# A minibinder for an opine dehydrogenase domain-containing protein

The binder covers a largely helical surface on its target, a bacterial opine dehydrogenase domain-containing protein. Leucines, isoleucines and aromatic rings make up much of this surface, with loops and charged groups alongside. The binder has 67 residues in three helices, and starts with the first two against the target.

Target sequence: MNPIVHPPGVLLNAGRVERSRGEFYFYEEGVTPGVVKVIEGLDRERLALGAAYGIALTPVAEGFAKAGFGPRGDLWSVINGSRMLTALRAPGQLDTRWLTEDIPYGLATWTALAEKIGVEMPVARSLIALGSALLGRDFEAERRDLRALGIDNLPVESLARYLETGGKE

Starting binder: GRSRDYSFRERSEILARNVAFLVEAGTEEGRKLAKKFLKYFLEGFDDDFDELLEEFREFKEEYKALQ

Computed backbone of the complex, before any changes:
Amino acid sequence: MNPIVHPPGVLLNAGRVERSRGEFYFYEEGVTPGVVKVIEGLDRERLALGAAYGIALTPVAEGFAKAGFGPRGDLWSVINGSRMLTALRAPGQLDTRWLTEDIPYGLATWTALAEKIGVEMPVARSLIALGSALLGRDFEAERRDLRALGIDNLPVESLARYLETGGKE
Amino acid sequence: GRSRDYSFRERSEILARNVAFLVEAGTEEGRKLAKKFLKYFLEGFDDDFDELLEEFREFKEEYKALQ
């Protein structure tokens, strides 16, 4: 799962995925500079959410470089310097785990946590809406079902206070 | 179990339950572990979940022994 990269990459290439049945290189051909800007915007939202909870998260470009995919640098340079990433093919259809797992269990649960602590995630919400339209699913309703099953029911206000203060208040 | 033996739905349920327990416990050790669980979640389930589960079991045993 990679909710920062897979949903924006697939959704912004949705026509090509369907037209070619995934016969293109996902990163080398699909994650163009404009797509990278969307990914970077989403990553800034994720990093801000982590910071609001007192957690320093690894920026996506740094995570790719540490995993040994490409040289250290900006996200576009890390991706396009990687032999492994540039050789990866796109999914063959839009009904792919890169959307059906990464959206509900990544983006949608992140926006639920963000909503409770007052962090704005407009790029994440936009990707959720696009994915819902493309797949004929209501990922926001599925997010509410996750509330019944755990993540959305986290005691988020108590958790944020606890993480800030160490439980001394 | 290994992290690959859990669906993302199952991992989310376990994470939520364990974090709720750690918040209720209210200890500094619990706070550190809750941050690890939340970080694991916000990084897209890419860390070793099995290590987190073992740390939680150890925390829970020690916490209950002190009650």
């Amino acid at each position: 799962m990679n909710p920062i990269v897979h949903p924006p990459g697939v959704l912004l290439n949705a026509g090509r995925v369907e037209r070619s049945r995934g016969e293109f290189y996902f990163y080398e051909e699909g994650v163009t500079p404009g797509v990278v800007k969307v990914i970077e915007g989403l990553d800034r939202e994720r990093l801000a959410l982590g910071a609001a909870y007192g957690i320093a998260l690894t920026p996506v470009a740094e995570g790719f470089a540490k995993a040994g995919f490409g040289p250290r640098g900006d996200l576009w340079s890390v991706i396009n310097g990687s032999r492994m990433l540039t050789a990866l093919r796109a999914p063959g259809q839009l009904d792919t785990r890169w959307l059906t797992e990464d959206i509900p269990y990544g983006l949608a649960t992140w926006t639920a946590l963000a909503e409770k602590i007052g962090v704005e995630m407009p790029v994440a919400r936009s990707l959720i809406a696009l994915g819902s339209a493309l797949l004929g699913r209501d990922f926001e309703a599925e997010r509410r079902d996750l509330r019944a099953l755990g993540i959305d029911n986290l005691p988020v206000e108590s958790l944020a206070r606890y993480l800030e203060t160490g439980g001394k208040e | 179990g290994r992290s690959r033996d859990y669906s993302f739905r199952e991992r989310s349920e376990i994470l939520a339950r364990n974090v709720a327990f750690l918040v209720e416990a209210g200890t500094e050790e619990g706070r550190k572990l809750a941050k690890k669980f939340l970080k694991y979640f916000l990084e897209g389930f890419d860390d070793d979940f099995d290590e987190l589960l073992e740390e939680f079991r150890e925390f829970k045993e020690e916490y209950k022994a002190l009650q």

The structures and binding effects described here, however plausible, are computed predictions and have not been measured.

## F8M and S12L

Does the binder with F8M and S12L bind the target more tightly than the starting design?

Prediction: Yes, it binds more tightly, and both edits carry forward.

In the binder's first helix, Ser12 only grazes the target's Tyr105, whereas Leu12 packs against Tyr105 and Thr109. Met8 keeps the old phenylalanine's contacts with the target's Glu101 and Tyr105, trading Met1 for Asp102. Covering a ring with leucine plausibly helps, though neither edit is tested alone.

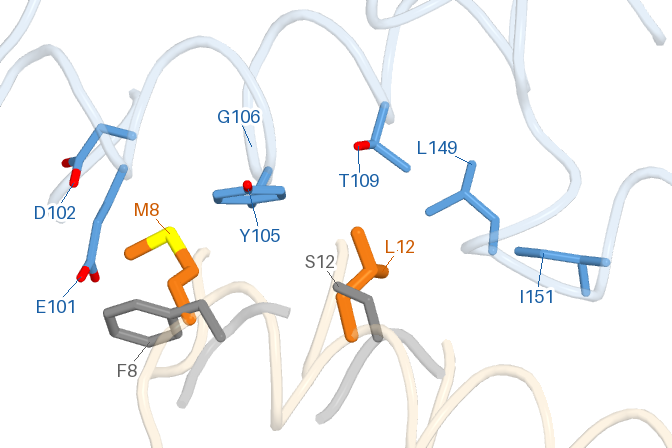
F8M and S12L near the target's Glu101, Asp102, Tyr105 and Thr109, with old side chains gray, new ones orange and target residues blue. Each close-up shows one of several predicted models, with close polar atoms joined by dashes; the text follows the consensus of the predictions, so the two can differ.

## A34L and L42F

Would you keep the A34L and L42F design or drop it?

Prediction: Drop it; binding suffers.

Both edits enlarge residues in the binder's second helix. Leu34 packs against the target's Leu159, Tyr162 and Leu163. Leu42 sits against the target's Leu49, Leu57 and Trp110, and Phe42 also reaches Gly50, Tyr53, Ile55 and Leu113. Yet the binder's Arg31 and Glu43 each lose a hydrogen bond, so the bulk may disturb the fit.

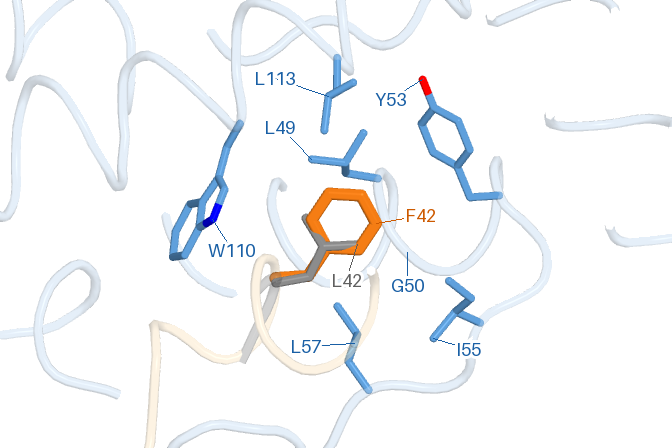
L42F among the target's Leu49, Tyr53, Leu57 and Trp110.

## R9H and L42M

How should the R9H and L42M design rank against the best design so far?

Prediction: Below it, with weaker binding.

The binder's His9 stays on the target's Tyr105 and adds Leu146. Met42 gains the target's Tyr53 but leaves Trp110. A flexible methionine may fill this hydrophobic pocket less snugly than leucine, although His9 could also contribute.

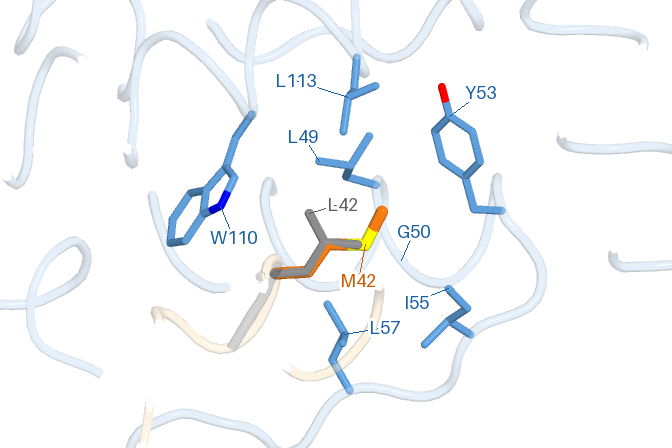
L42M beside the target's Leu49, Tyr53, Leu57 and Trp110.

## A16P and L38F

Do A16P and L38F weaken binding?

Prediction: Yes, by a large margin.

The binder's residue 16 shifts from the target's Ile151 to Ala148 and Leu149. Proline lacks the backbone NH for a helical hydrogen bond and may distort the first helix. In the second, Phe38 adds the target's Leu113 and Ile151 to Ile55 and Leu163, but the binder's Phe41 stops packing against Trp110. Either edit could be responsible.

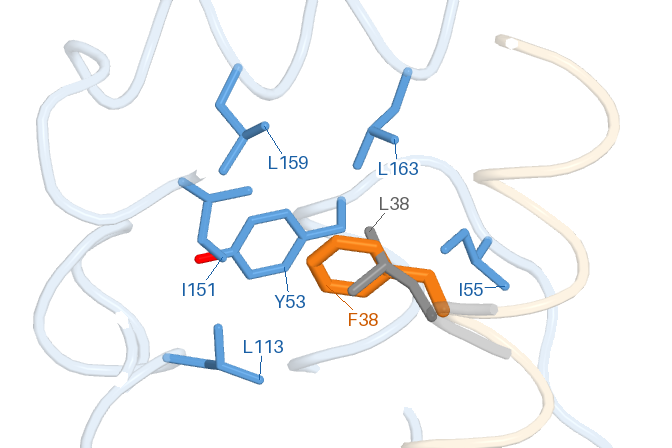
L38F near the target's Ile55, Leu113, Ile151 and Leu163.

## R9K and L66A

With R9K and L66A, does the binder hold the target more tightly than the best design so far?

Prediction: No, binding is essentially unchanged, and the edits are not kept.

The binder's Lys9 lies against the target's Tyr105 as arginine does, offering a similar long, positively charged chain. Residue 66, in the binder's third helix, makes no lasting target contact in either form.

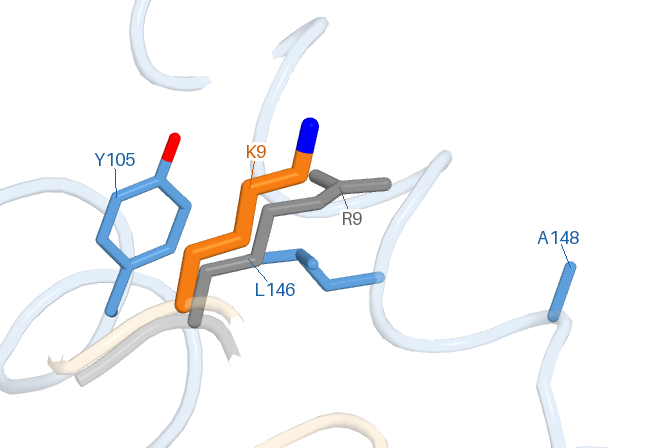
R9K beside the target's Tyr105.

## E13K and L42I

Is the E13K and L42I design one to keep or drop?

Prediction: Drop it; binding suffers badly.

The binder's Lys13 gains contact with the target's Leu149, while reversing the charge at that position. Ile42 retains the target's Leu49 and Leu57 but loses Trp110 and the backbone hydrogen bond to Arg46. Isoleucine branches closer to the backbone than leucine, which may suit this pocket poorly.

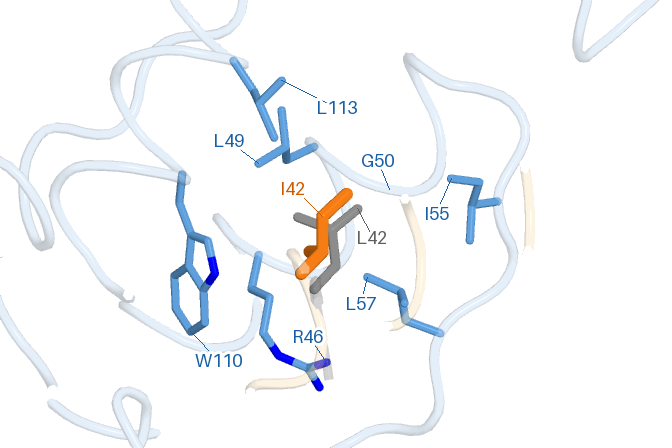
L42I near the target's Arg46, Leu49, Leu57 and Trp110.

## A20G and L22F

Where does the A20G and L22F design rank against the best design so far?

Prediction: Far below it.

Neither new residue touches the target steadily. The backbone hydrogen bond from the binder's residue 22 to the target's Tyr162 disappears, and the binder's Leu12 leaves Tyr105. Glycine may loosen the first helix, or phenylalanine may shift it; the contacts do not settle the cause.

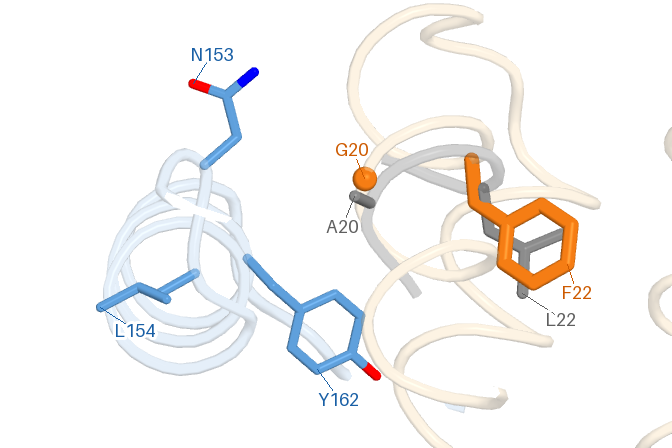
L22F and A20G near the target's Asn153, Leu154 and Tyr162.

## A16L and F41I

Do A16L and F41I weaken binding?

Prediction: No, they strengthen it, and this becomes the best design so far.

The binder's Leu16 offers the target's Ile151 more hydrophobic surface than alanine does. Ile41 gives up phenylalanine's packing against the target's Thr109, Trp110 and Leu113, but keeps the backbone hydrogen bond to Trp110. Elsewhere, the binder's Leu12 reaches Leu146 and its Val23 reaches Pro155. Growing one side chain while shrinking another may let the helices settle better.

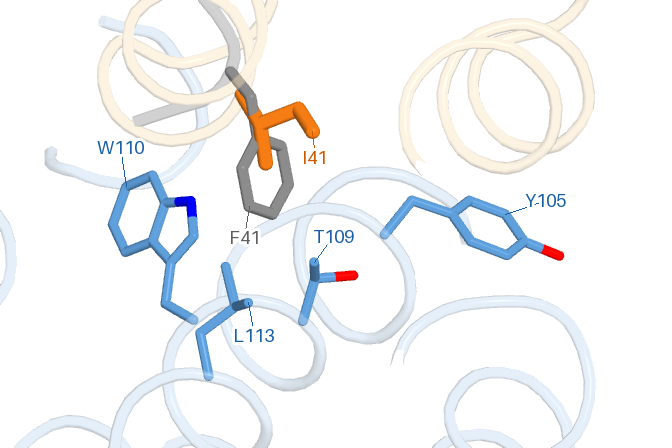
F41I beside the target's Thr109, Trp110 and Leu113.

## R9A and E43I

Does the R9A and E43I design bind more tightly than the best design so far?

Prediction: No; binding is weaker.

The binder's Ala9 still touches the target's Tyr105. Ile43 keeps the backbone link to the target's Met1, but loses glutamate's packing against Leu57 and its hydrogen bonds to Thr58. A hydrocarbon side chain cannot make those bonds, which may explain part of the decline.

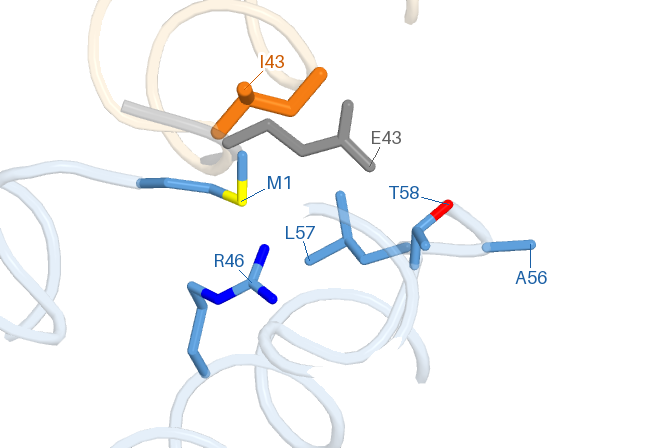
E43I near the target's Met1, Leu57 and Thr58.

## L12I and K39N

Would you keep L12I and K39N or drop them?

Prediction: Drop them; binding suffers.

The binder's Ile12 meets the same target residues as leucine: Tyr105, Thr109 and Leu146. Lys39, in the binder's second helix, lies along the target's Ile55 and hydrogen-bonds to the backbone of Ala56. Asn39 loses that bond and merely brushes the loop, so it may be too short.

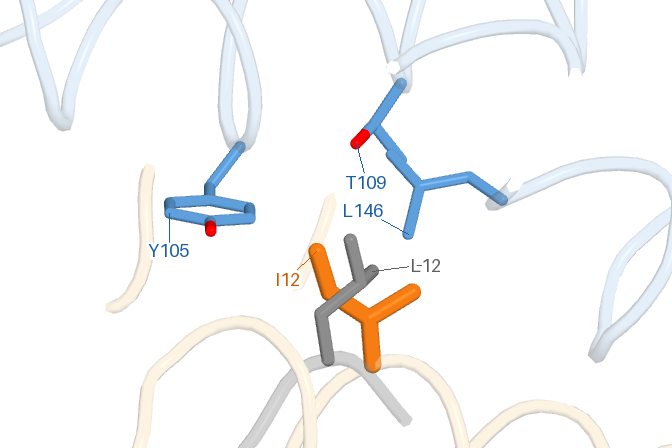
L12I against the target's Tyr105, Thr109 and Leu146.

## M8W and R31Y

How should the M8W and R31Y design rank against the best design so far?

Prediction: Below it.

The binder's Trp8 adds the target's Pro3 and Asp102 to Glu101 and Tyr105. Tyr31 keeps arginine's contact with the target's Tyr162 but loses Gly166, and the binder's Lys39 loses its bond to Ala56. Rigid rings may adapt less well here than the flexible chains they replace.

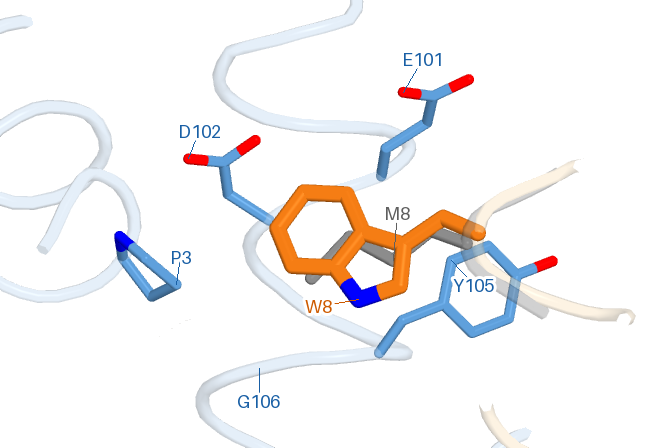
M8W near the target's Pro3, Glu101, Asp102 and Tyr105.

## L12W and L42W

Do L12W and L42W weaken binding?

Prediction: Yes, severely.

The binder's Trp12 hydrogen-bonds to the backbone of the target's Tyr105 and swaps Leu146 for Ile151. Trp42 keeps leucine's partners and adds the target's Gly50, Tyr53 and Leu113. Meanwhile, the binder's Asp46 loses its bond to Met1. Such large rings may prop the surfaces apart even while touching more residues.

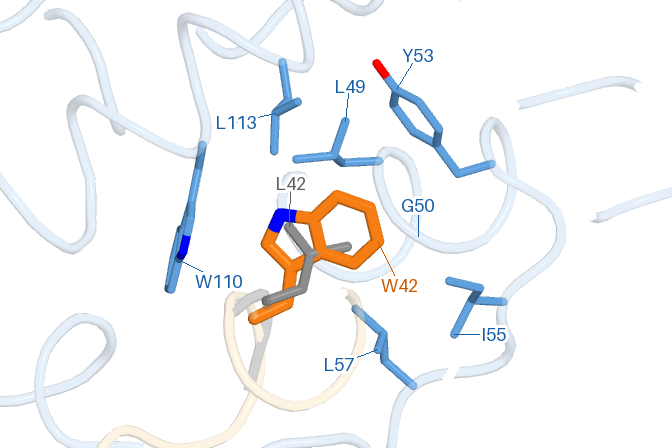
L42W among the target's Leu49, Tyr53, Leu57, Trp110 and Leu113.

## R9K and D46E

Does the R9K and D46E design bind more tightly than the best design so far?

Prediction: No, binding stays about the same, and neither edit carries forward.

The binder's Lys9 preserves contact with the target's Tyr105. In the loop after the binder's second helix, Glu46 packs against the target's Met1 and hydrogen-bonds to its backbone, just as aspartate does. The extra length appears tolerated.

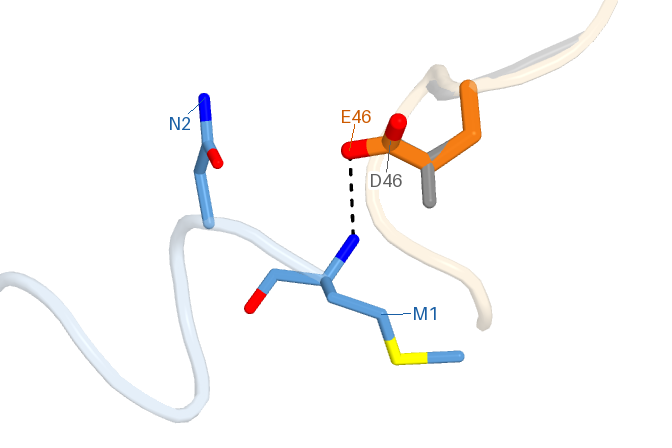
D46E beside the target's Met1 and Asn2.

## R9K and L12F

Should the R9K and L12F design be kept or dropped?

Prediction: Drop it; binding is much weaker.

The binder's Lys9 stays on the target's Tyr105, but Phe12 leaves that ring, keeping Thr109 and Leu146 and adding Ile151. Since the earlier designs with R9K show little change, L12F is the likelier cause. Its flat ring may fit this spot less well than leucine.

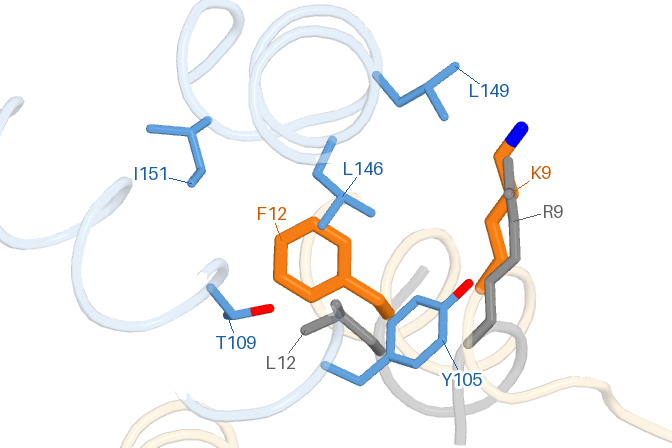
L12F and R9K near the target's Tyr105, Thr109, Leu146 and Ile151.

## L42M and G44R

Where does the L42M and G44R design stand against the best design so far?

Prediction: Below it.

The binder's Met42 again trades the target's Trp110 for Tyr53, and here also loses the backbone bond to Arg46. The binder's Arg44 packs against the target's Pro3, which glycine only skims, but may restrict the binder's loop. The repeated decline with Met42 suggests that leucine fits better.

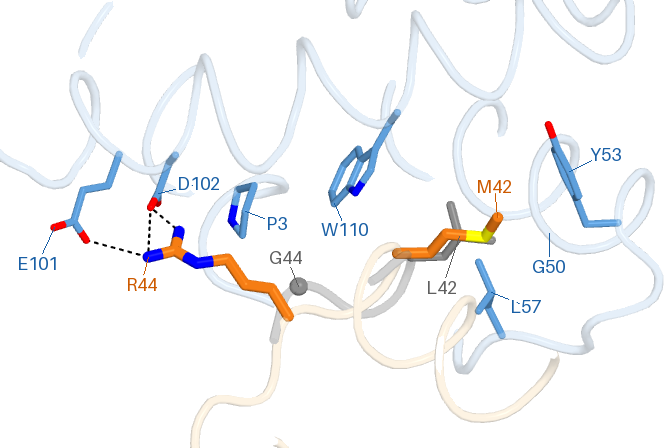
L42M and G44R near the target's Pro3, Tyr53, Leu57 and Trp110.

## R9K and R57L

Do R9K and R57L weaken binding?

Prediction: No, binding looks unaffected, and the best design so far stands.

Lysine once more stands in for the binder's Arg9 against the target's Tyr105. The binder's residue 57, in its third helix, has no regular contact with the target before or after, so removing its charge probably matters little to the interface.

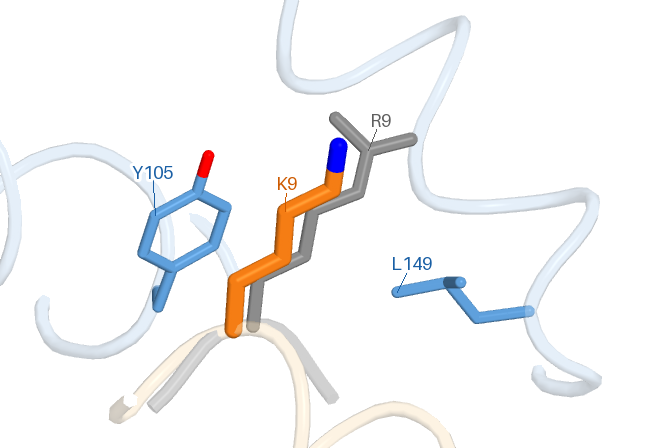
R9K near the target's Tyr105 and Leu149.

## L12H and E43Y

Does the L12H and E43Y design bind more tightly than the best design so far?

Prediction: No; binding is far weaker.

The binder's His12 retains the target's Tyr105, Thr109 and Leu146, while Tyr43 retains the hydrogen bonds to Met1 and Thr58. The binder's Lys39 loses its bond to Ala56, but the contacts hardly explain so large a decline. Burying polar histidine in place of leucine may be costly.

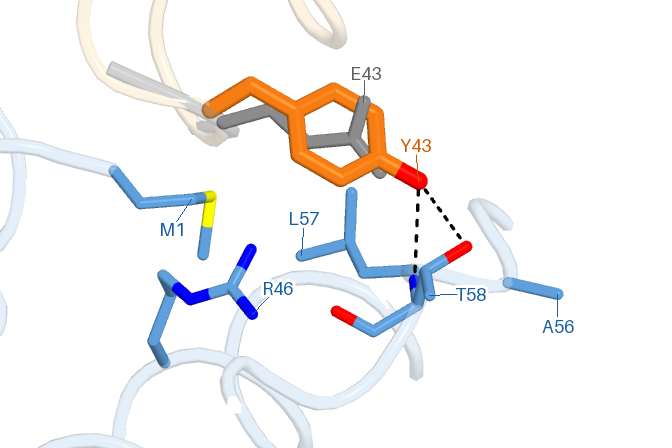
E43Y beside the target's Met1, Leu57 and Thr58.

## E28V and L38W

Would you keep the E28V and L38W design or drop it?

Prediction: Drop it; binding suffers greatly.

The binder's residue 28 has no steady target partner either way. Trp38 spreads beyond the target's Ile55 to Tyr53, Leu113, Leu154, Leu159 and Leu163. However, the binder's Leu42 loses Trp110 and its Lys39 loses the bond to Ala56. As with Phe38, a large ring may displace the second helix.

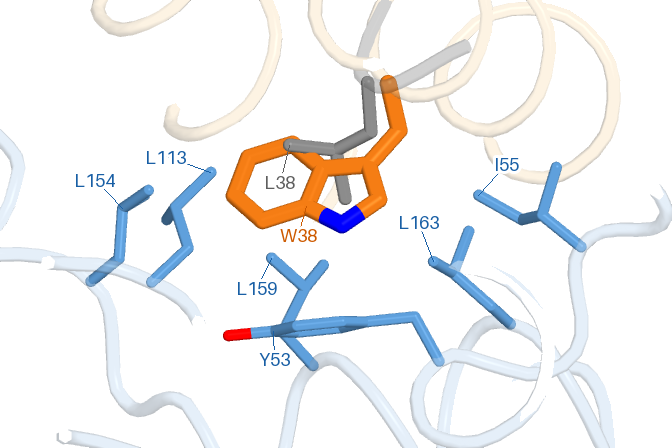
L38W among the target's Tyr53, Ile55, Leu113, Leu154, Leu159 and Leu163.

## L22A and E24R

How should the L22A and E24R design rank against the best design so far?

Prediction: Above it, and both edits are kept.

The binder's Glu24 has no lasting target contact, whereas Arg24 hydrogen-bonds to the side chain and backbone of the target's Asn153 and packs against Leu154 and Pro155. Arginine's reach and hydrogen-bond donors seem suited to this loop. The binder's residue 22 makes no steady contact before or after, though alanine could help indirectly.

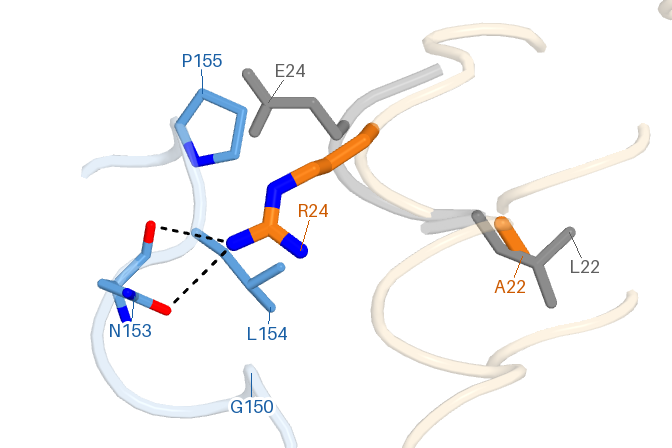
E24R and L22A near the target's Asn153, Leu154 and Pro155.

## What this target wants from a binder

The best design overall carries F8M, S12L, A16L, L22A, E24R and F41I. It is predicted to bind far better than the starting design, with a confidently modelled interface.

Final binder: GRSRDYSMRERLEILLRNVAFAVRAGTEEGRKLAKKFLKYILEGFDDDFDELLEEFREFKEEYKALQ

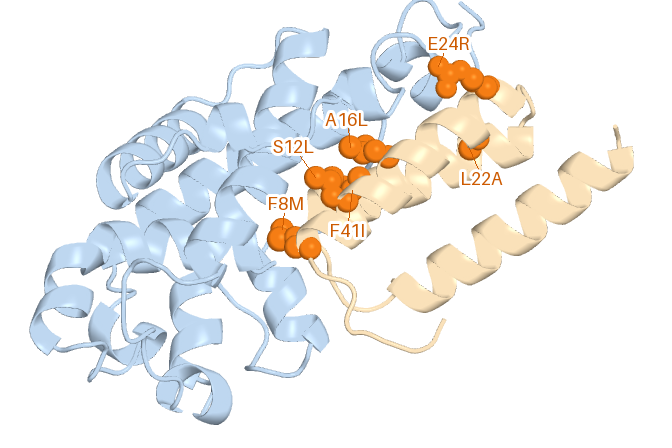
The final complex, with the target pale blue, the binder pale orange and side chains that differ from the start as orange spheres.

Because the edits come in pairs, preferences at single positions are inferences. Along the binder's first helix, the predictions favor medium-sized hydrophobic side chains: Met8 and Leu12 against the target's Tyr105, and Leu16 against Leu149 and Ile151. They also favor Arg24 reaching the target's Asn153, while binder position 9 accepts arginine or lysine.

Along the second helix, they favor Leu38 against the target's Ile55, isoleucine at 41, and Leu42 among the target's Leu49, Leu57 and Trp110. Long polar side chains anchor this stretch: the binder's Arg31, Lys35, Lys39 and Glu43 hydrogen-bond to the target's backbone at Leu163, Gly54, Ala56 and Thr58, respectively. The binder's Asp46 bonds to the target's Met1, and glutamate serves about equally well.

The predictions argue against aromatic rings at binder positions 12, 38 and 42, and every design that replaces Leu42 fares worse. Proline or glycine within the first helix also looks risky. On this surface they favor a close fit over bulk, since larger side chains often touch more of the target while modelled binding weakens.